The target, a tail fiber assembly protein from Enterobacterales: MMNYIFSAKSNAFYPVSMQADYEEAGSWPSDGIEVSDDDFNLYSGYPPEGKILSADKNGLPVWVDKPAPSKEQLIAEAESTRELNISTALQSISLLQLKLQAGRKLTDAQSAQVNSVLDYVDALEAVDTSKAPDITWPVGP

The starting design, a 93-residue minibinder: GSKLRRKAKVLFHEQEILIQRLYQEEGNNPEEKKLLKQMEEELGKYRELYEEIREREDDDDDDEEEEELEELAEILKSQMQQLESVIEKAKSQ

Here is the predicted structure of the unmutated complex.
Amino acid sequence: MMNYIFSAKSNAFYPVSMQADYEEAGSWPSDGIEVSDDDFNLYSGYPPEGKILSADKNGLPVWVDKPAPSKEQLIAEAESTRELNISTALQSISLLQLKLQAGRKLTDAQSAQVNSVLDYVDALEAVDTSKAPDITWPVGP
Amino acid sequence: GSKLRRKAKVLFHEQEILIQRLYQEEGNNPEEKKLLKQMEEELGKYRELYEEIREREDDDDDDEEEEELEELAEILKSQMQQLESVIEKAKSQ
Repeated sequence: MMNYIFSAKSNAFYPVSMQADYEEAGSWPSDGIEVSDDDFNLYSGYPPEGKILSADKNGLPVWVDKPAPSKEQLIAEAESTRELNISTALQSISLLQLKLQAGRKLTDAQSAQVNSVLDYVDALEAVDTSKAPDITWPVGP
Repeated sequence: GSKLRRKAKVLFHEQEILIQRLYQEEGNNPEEKKLLKQMEEELGKYRELYEEIREREDDDDDDEEEEELEELAEILKSQMQQLESVIEKAKSQ
């Protein structure tokens, strides 16, 4: 007796013990294939390095190589990197910003530090992320 | 069990599936956005079931059934909080 099915459409395992519950809800997968407990334990666990769970041509679970990122994903990652670098750079001078807001003067060294960070942020904002992954990132201070 | 407990059981398993898929994604991509949308829809189903349980509690004279419904409501609330936390972590990444 098999305790689990695998659905290629949902890329997930379902316990056979819940079939009646799922059928009452109208969402039991129609493409499910029974799998052994050994296959369930193997493929429901943490994937091997560089692998993701998929279905083979017969609808059974298999480990496949992670797909290469799409251009859209590479751009989104570059945008996230840019925002993180900007946030981190601005945080590094946040105490100096508070001093200015409180009406205090900065030393010459502190003013140079602020300007260096602002120049770096300007360079980050100028990065064209549509060219990901071919981006030369500015180097921070 | 009751029909409400059976509905909750399906939702709990669907949550496990969605969370497992999300952990296989490596960040901000179209599949992760799709999964997060599905997770928000699942939260909607939890809220509806929670309200249904609360309505049943208010109308029920049976102390034993009321106690069972209260237990189910607490379990549901805990699962909703878990799903909300996973969504918030994913959005903050």

The binder's first helix lies across a site with acidic target residues Asp21 and Glu24 at one end, a largely hydrophobic middle (Ala12, Tyr14, Pro15, Met18, Tyr22), and the backbone of Ser10 and Ser44 farther along. The binder loop that follows reaches target Lys66 and Gln73.

All structures and outcomes here are computed predictions, so real binding may differ. Each trial mutates the parent, meaning the best design so far.

Problem: Does Q20K reduce the binder's predicted affinity?

Solution: No, it raises it greatly, and this variant becomes the parent. Like the glutamine, Lys20 in the first helix hydrogen bonds to the backbone of target Ser44, and its charged tip may be the better donor. Elsewhere, binder Glu14 gains a hydrogen bond to target Ser27, and binder Asn28 settles against target Ala76.

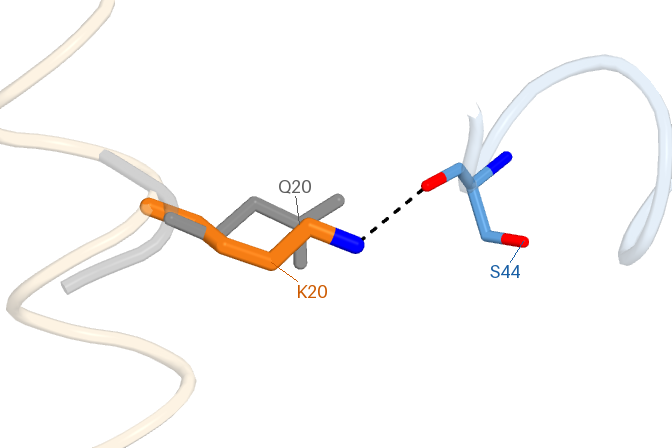
Q20K beside target Ser44, with the old side chain gray, the new one orange and the target blue. Each close-up shows one of several predicted models, with close polar atoms joined by dashes; the discussion ignores those that don't recur across predictions.

Problem: Would the K9Q variant be a stronger or a weaker candidate?

Solution: Weaker, by prediction. Binder Lys9 rests against target Met18 and forms a salt bridge with target Asp21. Neutral glutamine loses the bridge and only grazes Met18. The binder also shifts, and despite some new contacts, its His13 loses its packing against target Pro15 and Met18.

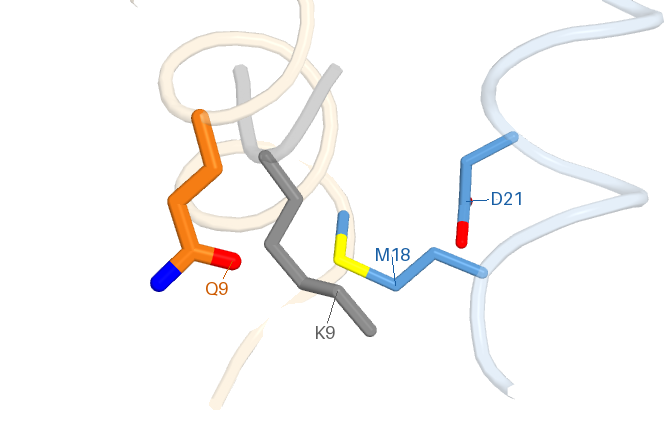
K9Q with target Met18 and Asp21.

Problem: Does the K9R+E14D+N28D variant lose predicted affinity?

Solution: No, it gains some and becomes the parent. Arg9 keeps the bridge to target Asp21, while the shorter Asp14 hydrogen bonds to target Tyr22 instead of Ser27. Loop residue Asp28 only brushes the target, and binder His13 gains a hydrogen bond to the backbone of target Phe13. No single mutation can take the credit.

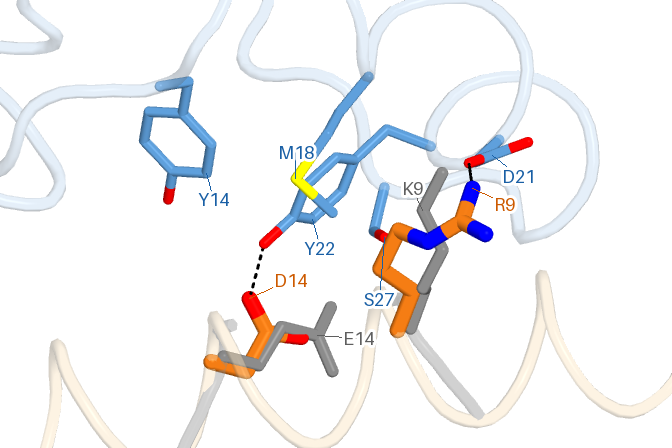
E14D and K9R with target Tyr14, Met18, Asp21, Tyr22 and Ser27.

Problem: In which direction does E26R+D28Y+Q93A push modelled binding?

Solution: Sharply downward. Replacing binder Glu26 removes a salt bridge to target Lys66 and a backbone hydrogen bond to target Gln73. Tyr28 merely skims the target, and Ala93 makes no lasting contact. The charge reversal is a likely cause, though it is not tested alone.

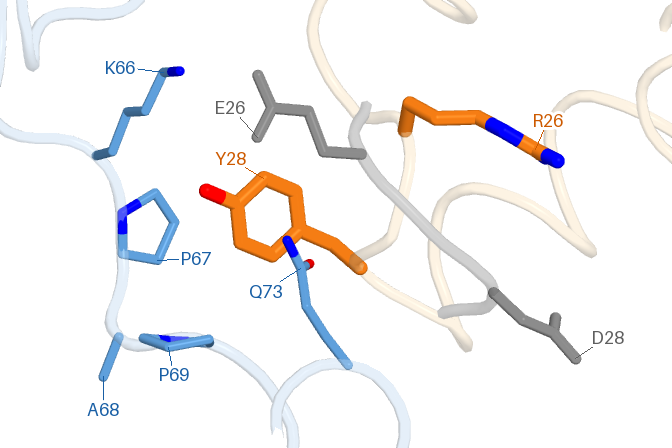
D28Y and E26R with target Lys66, Pro67, Pro69 and Gln73, the old binder overlaid on the new pose.

Problem: Is L36H expected to reduce affinity?

Solution: Yes, it is. Neither side chain at this second-helix position holds on to the target, so the contacts do not explain the loss.

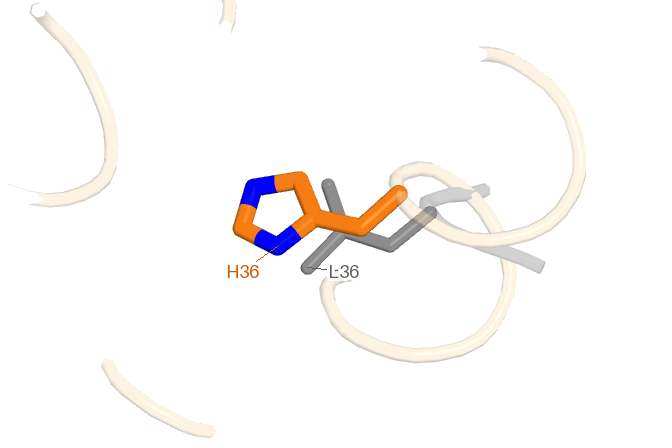
L36H, with no target residue close enough to draw.

Problem: Would K3R+Q24Y+E26D make a stronger or a weaker candidate?

Solution: Neither; it is predicted to be about equivalent, and the parent stays. Arg3, like the lysine, only grazes target Glu24, and Asp26 keeps the bridge to target Lys66. Binder Tyr24 packs against target Gly45, Tyr46 and Pro47, whereas glutamine makes only glancing contacts. Perhaps offsetting this, binder Arg6 loses its bridge to target Asp21, and binder His13 its bond to target Phe13.

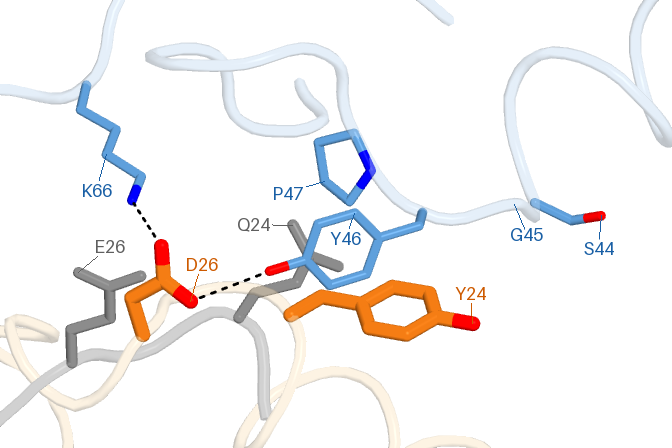
Q24Y and E26D with target Gly45, Tyr46, Pro47 and Lys66, the old binder overlaid on the new pose.

Problem: Does the Q93M variant lose affinity?

Solution: No, predicted affinity is roughly preserved, and the parent is kept. The binder's last residue has no stable target contact in either form.

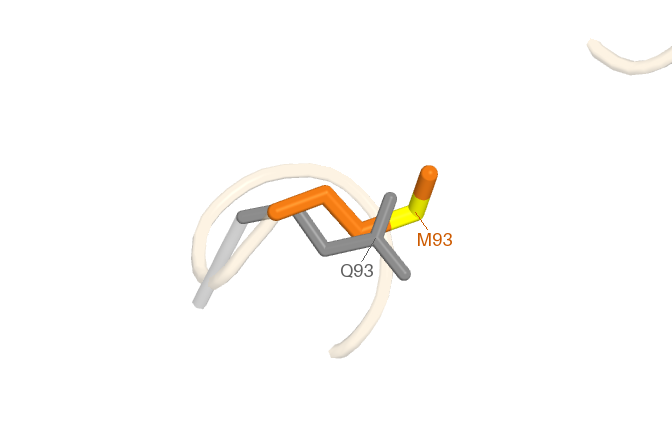
Q93M, with no target residue in range.

Problem: In which direction does Q24I push predicted binding?

Solution: Downward. Binder Gln24 lightly touches target Asn11, Ile52 and Leu53, while isoleucine leans on target Pro47 instead. The added packing brings no benefit, and the contacts leave the reason unclear.

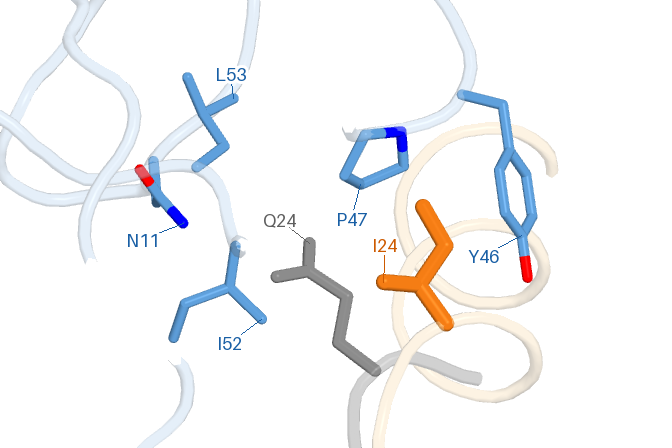
Q24I with target Asn11, Tyr46, Pro47, Ile52 and Leu53.

Problem: Does R6K+R9H+P30V reduce computed affinity?

Solution: Yes, severely, and the binder can no longer be placed reliably. In the parent, Arg6 forms salt bridges with target Asp21 and Glu24, Arg9 also pairs with Asp21, and Pro30 hardly meets the target. Lysine has less reach than arginine and histidine is mostly uncharged, so poorer charge pairing is plausible, but the mutations' effects cannot be separated.

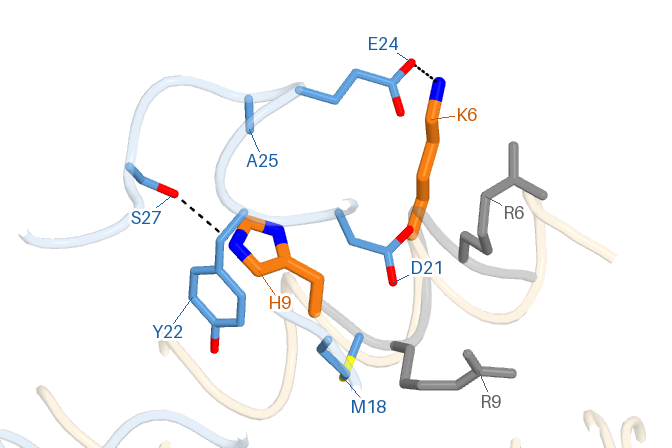
R9H and R6K with target Met18, Asp21, Tyr22 and Glu24.

Problem: Would the I17W variant be a stronger or a weaker candidate?

Solution: Weaker, the prediction suggests. Binder Ile17 fits against target Ala12 and Tyr14. Tryptophan keeps Ala12 but trades Tyr14 for target Phe13, Ser44 and Leu53. The binder shifts, and its His13 loses both the bond to Phe13 and the packing against Tyr14. The ring seems too bulky for this spot.

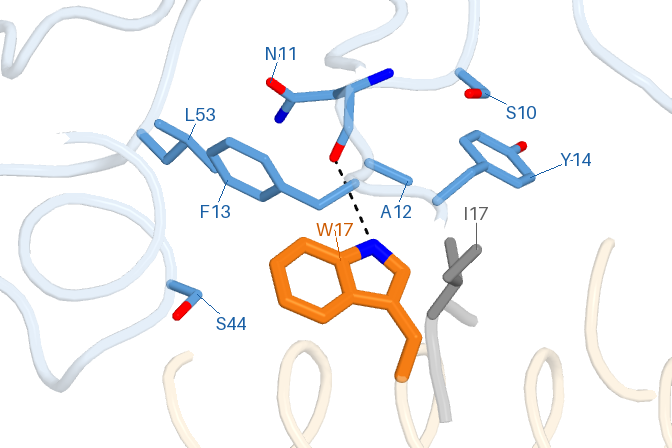
I17W with target Ala12, Phe13, Tyr14, Ser44 and Leu53.

Problem: Does the R6Y variant lose predicted affinity?

Solution: Yes, a great deal, and no dependable binding arrangement emerges. Tyrosine cannot replace the salt bridges from binder Arg6 to target Asp21 and Glu24. Because this mutation comes alone, it points to Arg6 as an anchor.

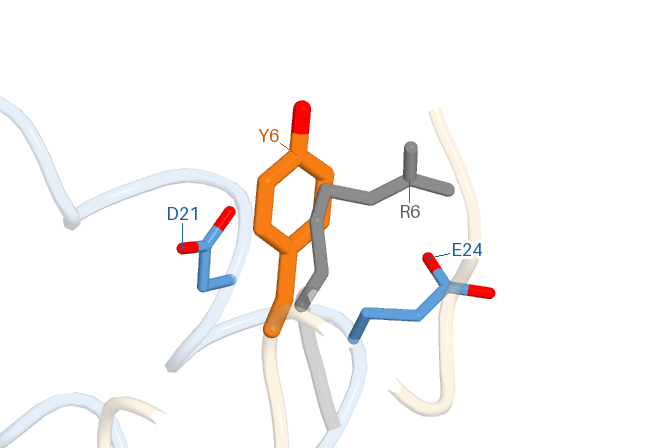
R6Y with target Asp21 and Glu24.

Problem: In which direction does R21N push modelled binding?

Solution: Upward, and the variant becomes the parent. Binder Asn21 gives up the arginine's packing against target Ser10 but keeps the hydrogen bond to its backbone and adds one to target Asn11. Binder Gln24 also gains a hydrogen bond to the backbone of target Leu53. A short amide appears to suit this polar edge.

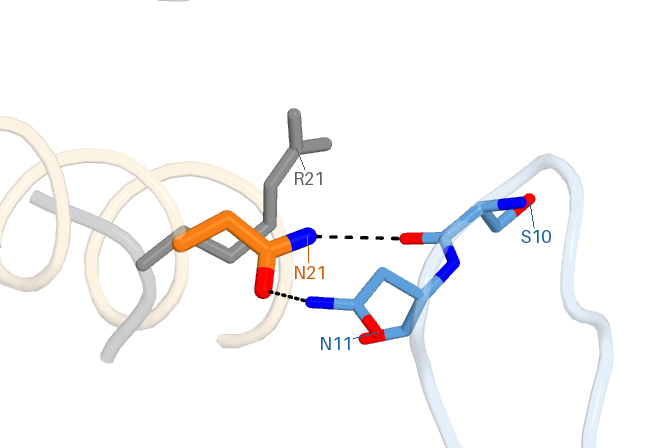
R21N with target Ser10 and Asn11.

Problem: Does S78K reduce predicted affinity?

Solution: No, it leaves it about as is, and the mutation is not kept. Neither serine nor lysine engages the target from this third-helix position.

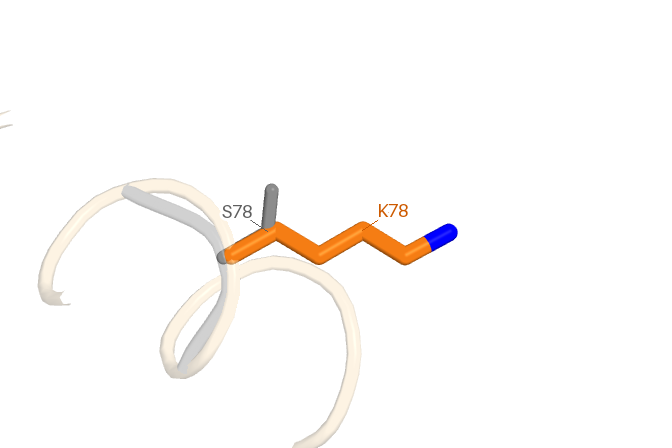
S78K, with no target residue near enough to show.

Problem: Would the E31L variant be a stronger or a weaker candidate?

Solution: Weaker, as modelled. This second-helix residue has no persistent target contact before or after, so the interface offers no explanation.

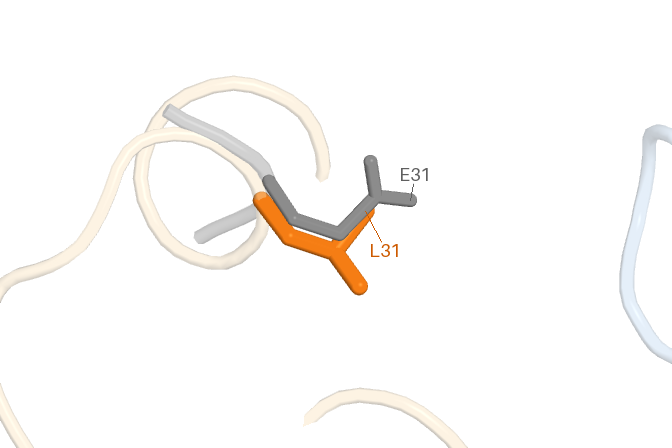
E31L, with no target residue within drawing distance.

Problem: Does the K3D variant lose affinity?

Solution: No, computed affinity is about the same, and the parent stands. Binder Lys3 only brushes target Glu24, so there is probably little to lose when aspartate drops that contact.

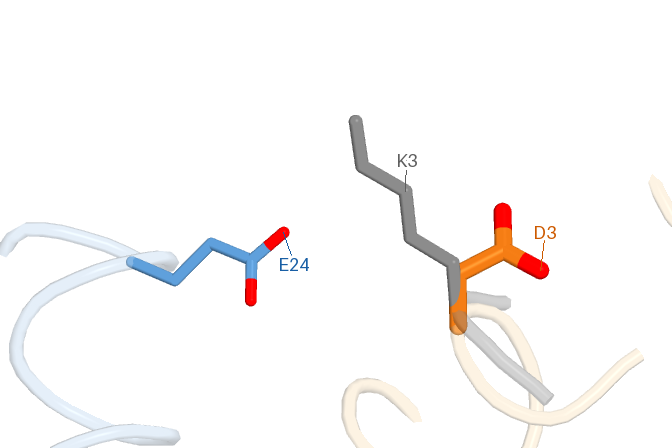
K3D with target Glu24.

Problem: In which direction does K3R+E31L+D61H push predicted binding?

Solution: Downward. Binder position 3 still just grazes target Glu24, while position 31 and loop position 61 make no lasting contact. The contacts give no reason, though E31L is a suspect because it also does harm alone.

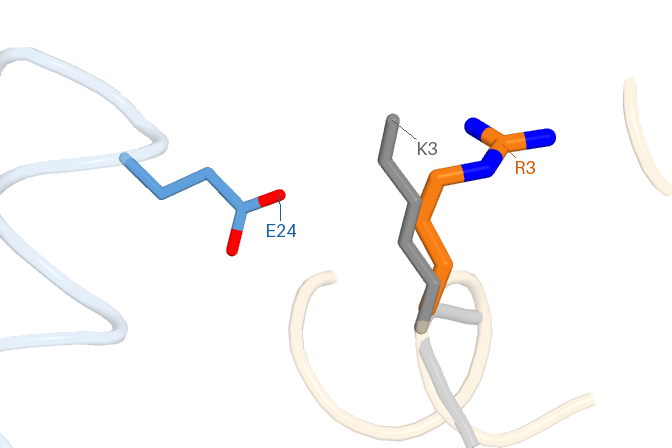
K3R with target Glu24.

Problem: Does Q81K reduce expected affinity?

Solution: No, it leaves it essentially unchanged, and the parent is retained. Neither residue at this third-helix position has a steady partner on the target.

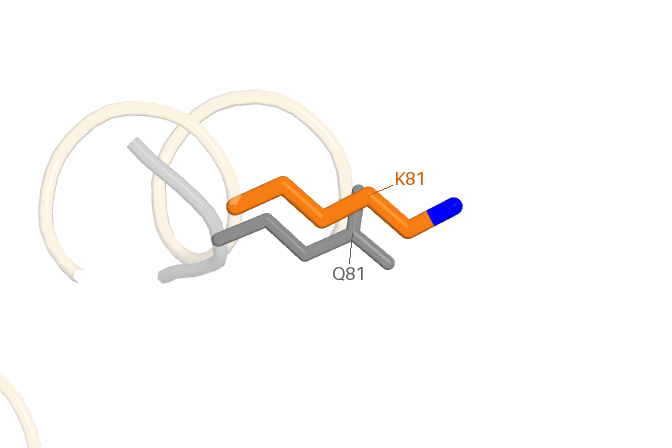
Q81K, with no target residue close enough to appear.

The best design carries K9R+E14D+Q20K+R21N+N28D and is predicted to bind far better than the start: GSKLRRKARVLFHDQEILIKNLYQEEGDNPEEKKLLKQMEEELGKYRELYEEIREREDDDDDDEEEEELEELAEILKSQMQQLESVIEKAKSQ

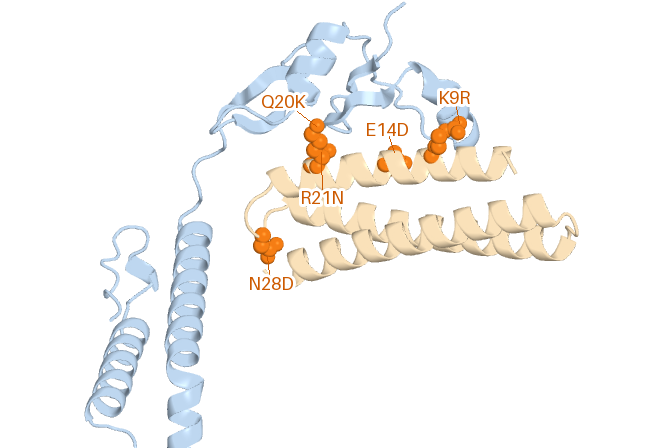
The final complex, with the target pale blue, the binder pale orange and side chains that differ from the start as orange spheres.

The predictions favor a binder whose first helix matches each part of the site in turn. At the acidic end, they favor arginine at binder position 6, facing target Asp21 and Glu24, and arginine or lysine at 9. In the middle, compact hydrophobic Val10 and Ile17 of the binder supply packing, while its His13 and Asp14 both hydrogen bond to target Tyr22.

Farther along, the predictions favor polar side chains that reach the target's backbone: binder Lys20 to target Ser44, binder Asn21 to target Ser10, and binder Gln24 to target Leu53. An acidic residue at binder position 26 appears to suit target Lys66.

They disfavor removing the positive charge at binder position 6 or 9, tryptophan at 17, isoleucine at 24 and probably a positive charge at 26. Binder positions 3, 78, 81 and 93 tolerate the single mutations tried, but Glu31 and Leu36 are best kept, even though neither steadily touches the target.